The starting design was a 125-residue nanobody against an AlpA family transcriptional regulator from Oxalobacteraceae, and it sat on the target mainly through CDR3, with help from CDR2. Structures and binding changes alike came from computer prediction, and nothing was measured in the lab.

Target: MNQPKKFLRLPAVIDIVGIQRTAIYERIKAGNFPKPISLGPRAVVWDSTEIASWQEDCIASARSPTPT

Starting nanobody: QVQLVESGGGLVQAGGSLRLACIASGRTDSIKPMAWFRQAPGKEREFVAAIDLPRGNTYYGESVKGRFTISRDNAKNTVYLQMNRLKPEDTAVYFCAASFLRYIDIPDESKYKFWGQGTQVTVSS

Here is the predicted structure of the unmutated complex.
Amino acid sequence: MNQPKKFLRLPAVIDIVGIQRTAIYERIKAGNFPKPISLGPRAVVWDSTEIASWQEDCIASARSPTPT
Amino acid sequence: QVQLVESGGGLVQAGGSLRLACIASGRTDSIKPMAWFRQAPGKEREFVAAIDLPRGNTYYGESVKGRFTISRDNAKNTVYLQMNRLKPEDTAVYFCAASFLRYIDIPDESKYKFWGQGTQVTVSS
Repeated sequence: MNQPKKFLRLPAVIDIVGIQRTAIYERIKAGNFPKPISLGPRAVVWDSTEIASWQEDCIASARSPTPT
Repeated sequence: QVQLVESGGGLVQAGGSLRLACIASGRTDSIKPMAWFRQAPGKEREFVAAIDLPRGNTYYGESVKGRFTISRDNAKNTVYLQMNRLKPEDTAVYFCAASFLRYIDIPDESKYKFWGQGTQVTVSS
């Protein structure tokens, strides 16, 4: 977890997480995906460390929801 | 482990206000979202509001949007629900819930691991 942060644009996020734009934005509304960081109008990025954290949560949820 | 204790419930006339508090103890630094759910007699439990403690993003059920406000204290171990313009339909037991997972379907009660005992809110007309 000592990797430098990267700002990822949407195409890179889609490539990393394997879900498309519509699904990403629906998940953001539900709290189930990291919100983007606005760099300006029509310029949004994602923090790569938050994307990684989301992946870990997905893995944890899929494997065992009972004990934490 | 985490323990959650709700307070602030009671009887209020329609149009009134109440402020609920949920105090977390135990491994509170691991809590990510905290949420309020409510259950009226004979009804299924309904999502009310939630806050993502790390960033402070808030989420609201449609029936309470614009009337209820969720907030957190600076230590991120207490969450408040300010309930304004209360209606008889808001009468329910209000439960506080928490999860160690940050990115969950916030309105889905099955995603929350820790639950309080609930506090009764009664709105008379």

Numbering runs sequentially along each chain, without an antibody scheme. In CDR3, Y103 lay against the target's N32, F33, P34, S53 and W54, while I104 and I106 made backbone hydrogen bonds to target N32 and A30. R102 and CDR2's R55 both formed salt bridges with target E50. Each step changed the nanobody and was compared with the parent, the best design up to then.

The first step combined I104L and F114Y in CDR3. I104 had bonded to the backbone of target N32, and F114 had no steady contact. The variant scored below the parent and could not be placed reliably. Leucine keeps the same backbone groups, so the contacts offer no clear explanation.

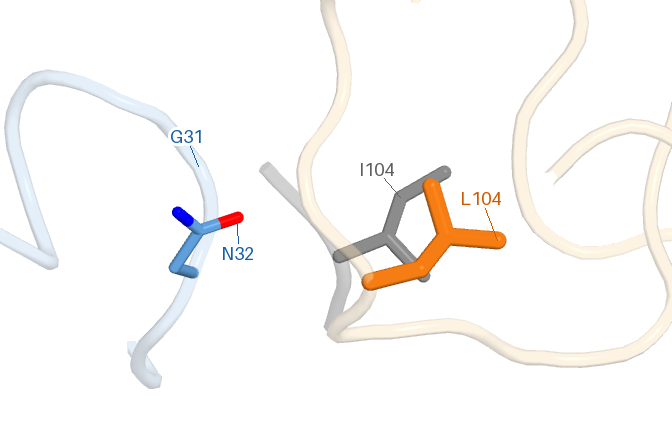
I104L near target G31 and N32, with the old side chain gray, the new one orange and target residues blue. The close-ups each come from a single predicted structure, whose polar contacts are dashed; some don't hold up in repeat predictions, and the text doesn't count them.

Next came R102H and Y103N, replacing the bridge to target E50 and the ring against target P34 and W54. The predicted effect was negative, and the pose became uncertain. Losing a reliable positive charge, a broad aromatic face or both may have been responsible.

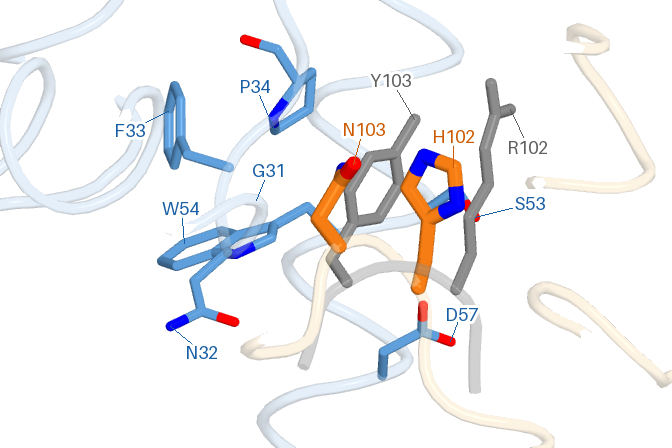
Y103N and R102H with target N32, F33, P34, W54 and D57.

F100L and R102K altered a CDR3 residue with no steady contact and the arginine paired with target E50. Predicted binding was essentially unchanged, and the parent stayed. K102 lost the salt bridge but kept its backbone bond to target D57, while L101 gained contact with target S61. That bridge thus looked dispensable here.

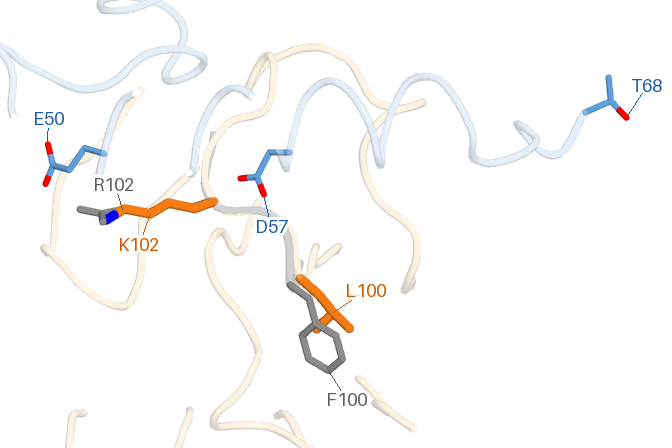
R102K and F100L with target E50, D57 and T68.

F100Q was paired with I104L, taking a residue without lasting contacts and the backbone partner of target N32. The design was predicted to bind more weakly and had no dependable pose. Leucine had now appeared in two losses, suggesting the loop might prefer isoleucine's shape, though it was never tested alone.

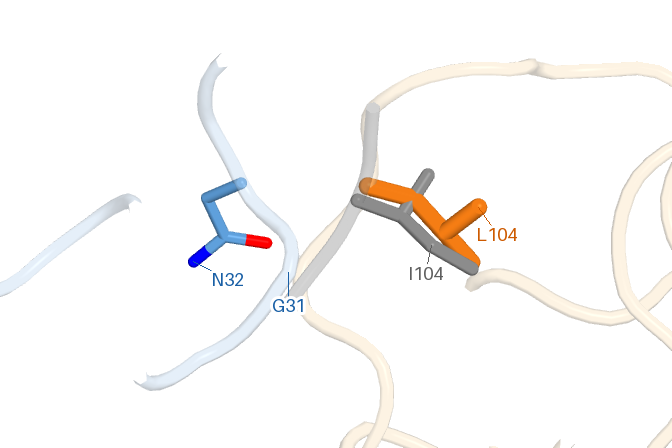
I104L beside target G31 and N32.

Y103Q and I106F replaced the central ring and the CDR3 residue resting on target A30 and G31. This was predicted to impair binding, and the placement was unclear. Glutamine may have covered the ring's patch poorly, or phenylalanine may have crowded the target loop.

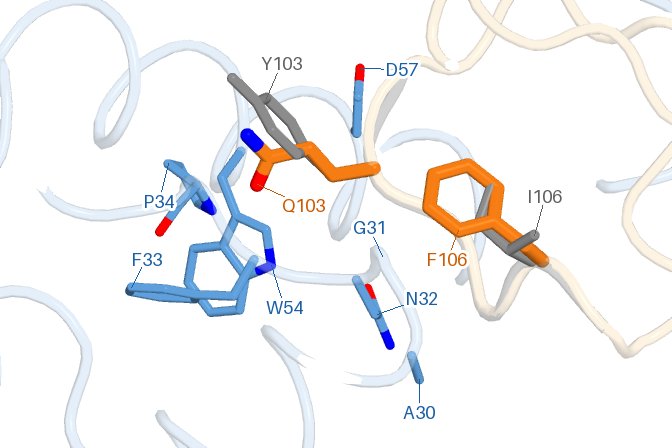
Y103Q and I106F laid onto the parent's pose, with target A30, G31, P34 and W54.

N57D changed a CDR2 residue touching target K35, and F100E one with no steady partner. The variant scored above the parent and replaced it. The binder's D57 still touched K35, R55 gained a hydrogen bond to that lysine's backbone, and E100 made no lasting contact. A negative charge beside a lysine plausibly helped, but credit belongs to the pair.

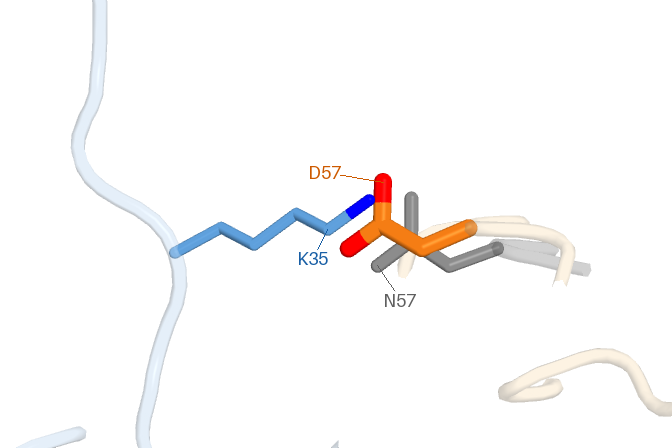
N57D beside target K35.

P33V in CDR1, which had no steady contact, came with Y103F at the ring against target P34 and W54. The step was predicted to improve binding, and both changes were carried forward. F103 kept all of tyrosine's contacts, and V33 added none. The patch may suit a ring without a hydroxyl, or valine may have helped indirectly.

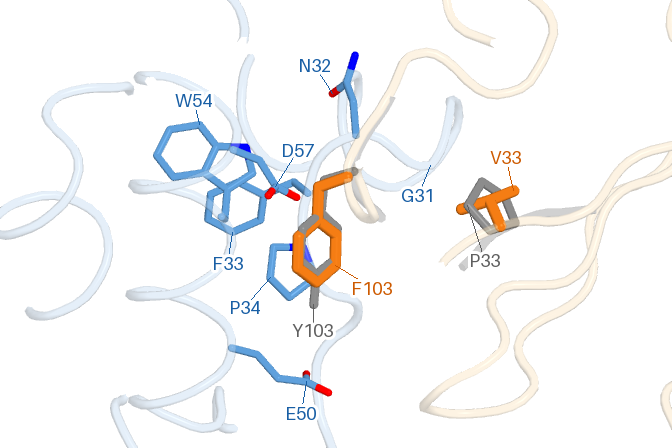
Y103F and P33V with target N32, F33, P34, W54 and D57.

R102K and F103M then changed the bridge to target E50 and the neighbouring ring. The design scored far below the parent, with no trustworthy pose. Since K102 had been tolerated earlier, suspicion falls on methionine, which is hydrophobic but lacks a flat, rigid face.

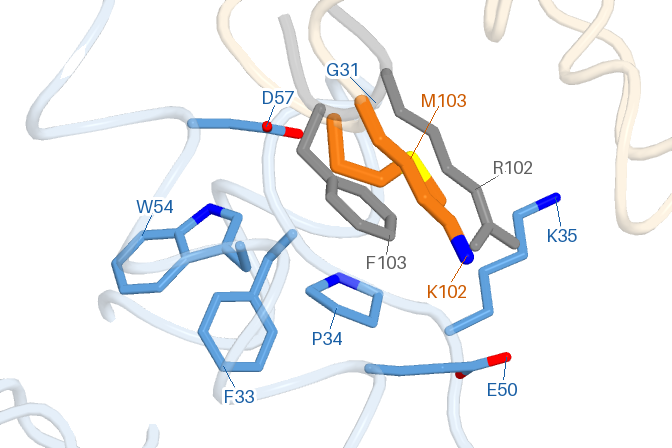
F103M and R102K with target F33, P34, E50, W54 and D57.

D57N and E100F restored the binder's original residues, one beside target K35 and one without a steady partner. The predicted effect was strongly negative, and the pose was unresolved. This reinforced the value of the acidic pair without showing which member mattered.

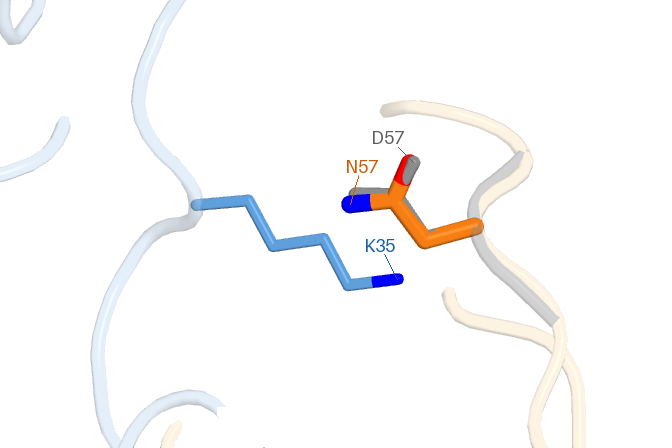
D57N laid onto the parent's pose, beside target K35.

Y59F altered a CDR2 ring now touching target G31 and K35, and F103H the ring against target W54. The variant was predicted to bind much more weakly and found no convincing placement. Histidine may be too small and polar here, though the lost Y59 hydroxyl could also matter.

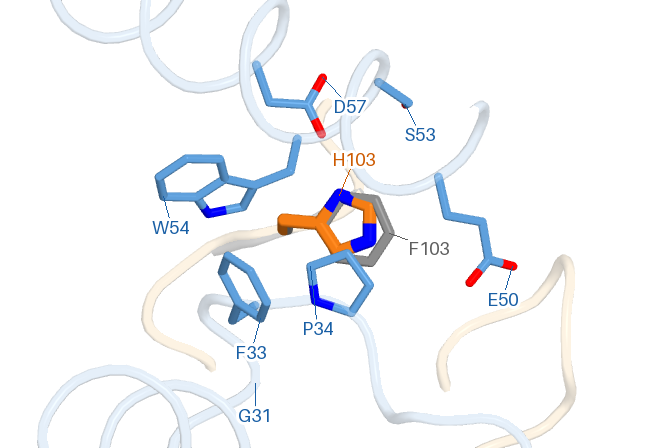
F103H with target F33, P34, S53, W54 and D57.

R55Y came with P107V. R55 had bridged to target E50 and bonded to the backbone of target K35 and P36, while P107 only grazed target A30. The pair scored far below the parent. Y55 made just a hydrogen bond to E50, V107 had no steady contact, and I104 and I106 lost their backbone bonds to target N32 and A30. A new salt bridge from binder D57 to target K35 did not compensate. Tyrosine probably could not replace arginine's charge and multiple donors.

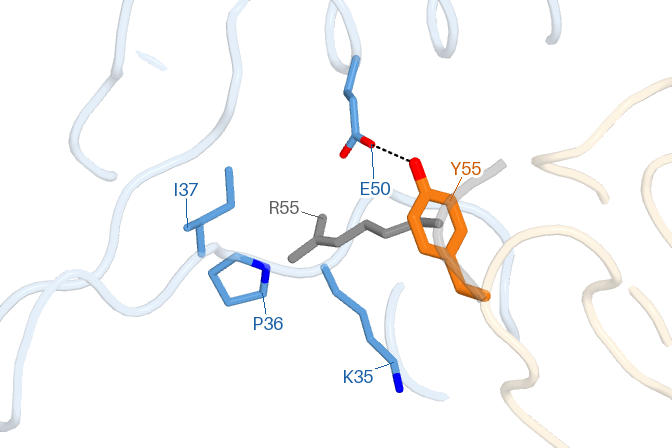
R55Y with target K35, P36, I37 and E50.

F103Y and I106V put the hydroxyl back on the central ring and shortened the residue on target A30 and G31. The predicted effect was negative. Y103 kept the ring's contacts, while V106 retained only the backbone bond to A30. Either the hydroxyl or the lost packing could account for it.

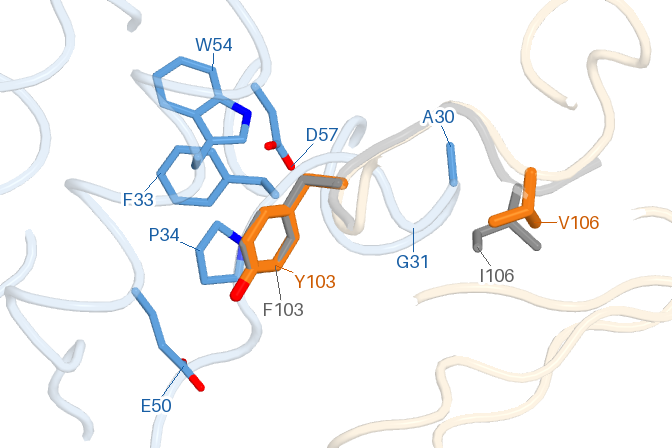
F103Y and I106V with target A30, G31, P34 and W54.

L101K replaced a CDR3 leucine lying against target D57, and F103N the ring beside target W54. This was predicted to impair binding severely, leaving no reliable pose. Whatever lysine might have offered the aspartate, a small amide probably could not stand in for the ring.

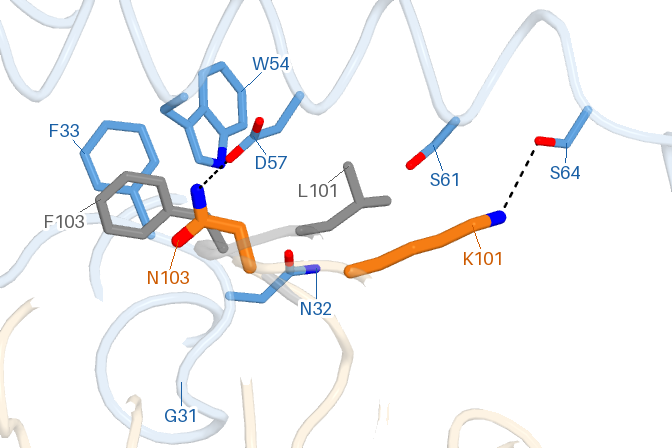
F103N and L101K with target F33, W54, D57 and S61.

I106V and P107A trimmed adjacent residues, the first resting on target A30 and G31, the second brushing A30. The design was predicted to bind more tightly and became the parent. V106 kept its backbone bond, A107 had no steady contact, and F103 now also reached target E50. Removing proline may have let the loop settle. Valine's presence here also makes the tyrosine a likelier cause of the earlier F103Y and I106V loss.

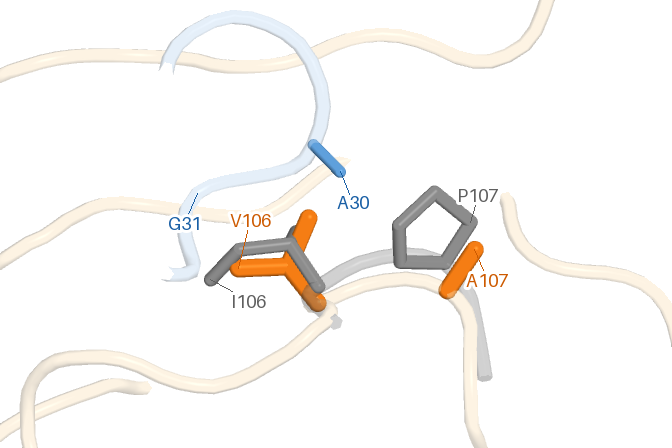
I106V and P107A beside target A30 and G31.

R55T and D105G changed the arginine spanning target K35, P36 and E50 and a CDR3 residue skimming target A30 and N32. The variant scored far below the parent. T55 hardly reached E50. G105 gained a backbone bond to target G31 as I104 lost its own, and F103 lost its E50 contact and its bond to target D57. Threonine was probably too short, and glycine may have shifted the loop.

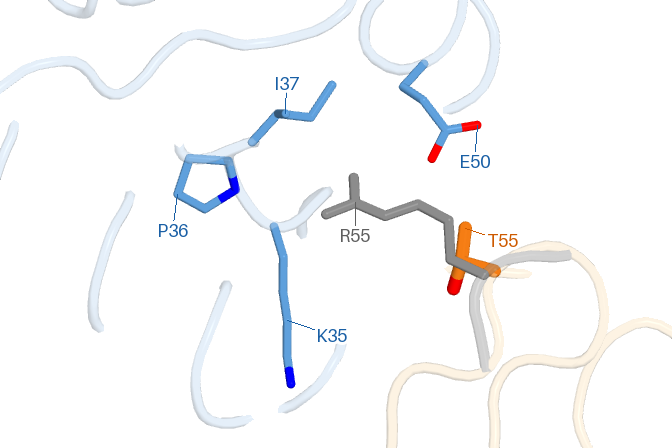
R55T with target K35, P36, I37 and E50.

Y59F, at the contact with target G31 and K35, was combined with F103M at the central ring. The predicted effect was strongly negative, and the model could not settle on a pose. Each change had featured in another large loss, so their shares remain unknown.

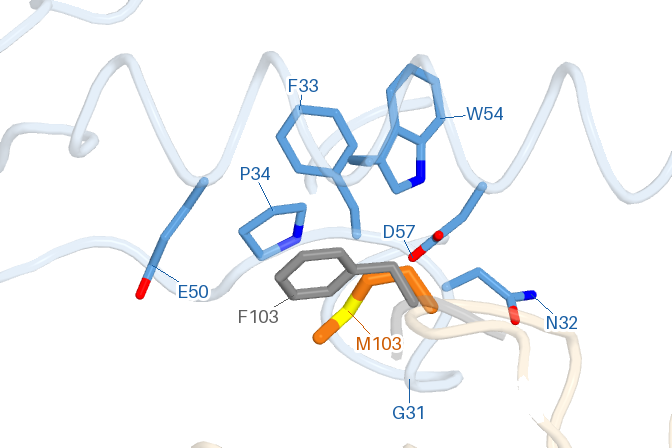
F103M with target N32, F33, P34, E50 and W54.

D105P and S110G changed CDR3 residues in light contact, the first with target A30 and N32, the second with target T66. The variant scored level with the parent and was not kept. P105 leaned on N32, and G110 had no steady contact, suggesting neither original side chain was essential.

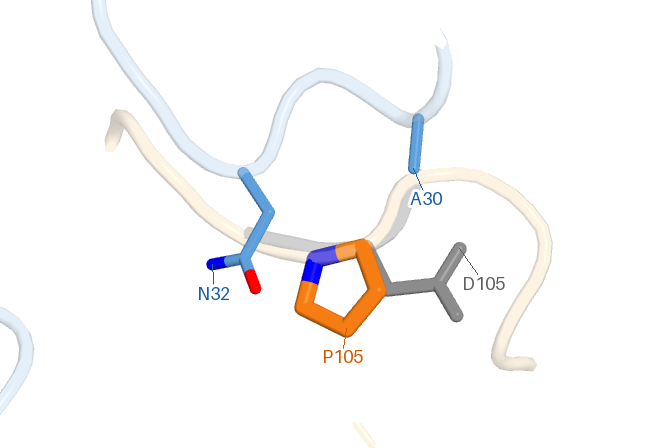
D105P beside target A30 and N32.

R55Y and Y59I replaced the CDR2 residues holding target E50, P36, K35 and G31. The design was predicted to bind far more weakly and lacked a credible pose. That fits the earlier losses without R55, although removing the Y59 ring may have contributed.

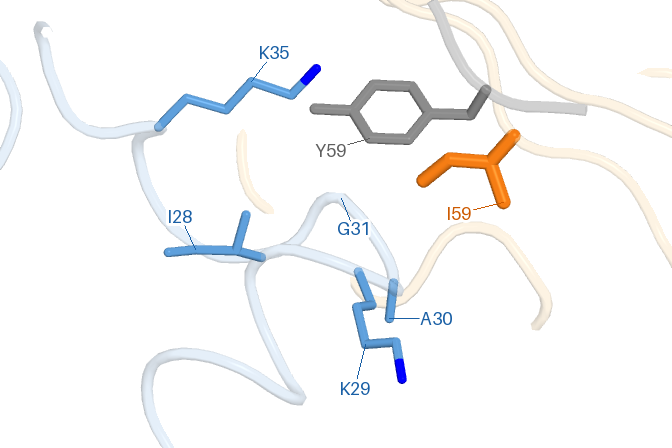
Y59I with target I28, K29, A30, G31 and K35.

L101V and I104G shrank the residue against target D57 and the backbone partner of target G31 and N32. The variant scored below the parent. V101 still touched D57 and G104 still bonded to both partners, but F103 lost contact with target E50. As with leucine, replacing I104 may have disturbed the loop's shape.

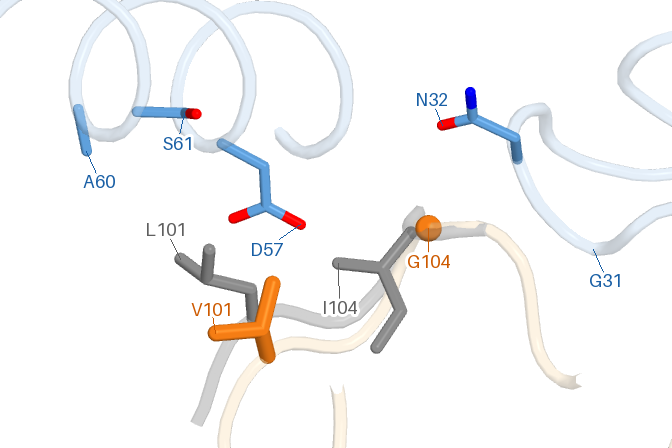
I104G and L101V with target G31, N32, D57 and S61.

The best design overall came from the I106V and P107A step and also carried P33V, N57D, F100E and Y103F. It scored far above the start, though its predicted interface was only moderately confident.

Final nanobody: QVQLVESGGGLVQAGGSLRLACIASGRTDSIKVMAWFRQAPGKEREFVAAIDLPRGDTYYGESVKGRFTISRDNAKNTVYLQMNRLKPEDTAVYFCAASELRFIDVADESKYKFWGQGTQVTVSS

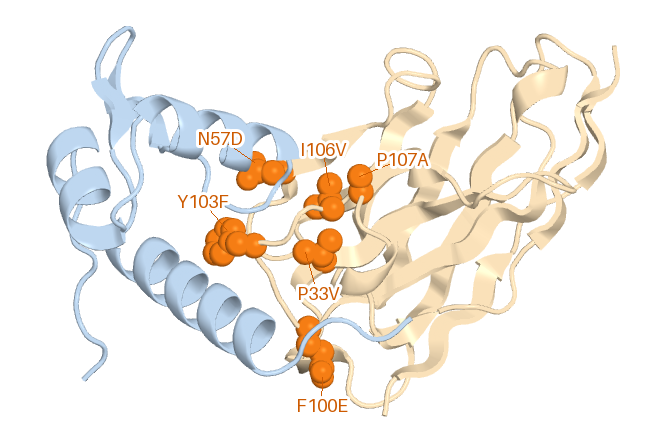
The final complex, with the target pale blue, the binder pale orange and side chains that differ from the start as orange spheres.

For this target, the predictions favor an aromatic ring at binder position 103, preferably phenylalanine, against target F33, P34 and W54. Beside it, they favor a CDR3 backbone that bonds to target A30, G31 and N32, with isoleucine at 104 and the compact V106 and A107 pair. L101 and R102 hold target D57, though lysine was tolerated at 102 in one pairing. In CDR2, they favor arginine at 55 to span target E50 and the K35 and P36 backbone, tyrosine at 59, and aspartate at 57 beside target K35, together with E100 in CDR3. They argue against polar or flexible replacements for the central ring, losing R55 or Y59, and removing the acidic pair. Every change was made alongside another, so these single-position preferences remain inferences.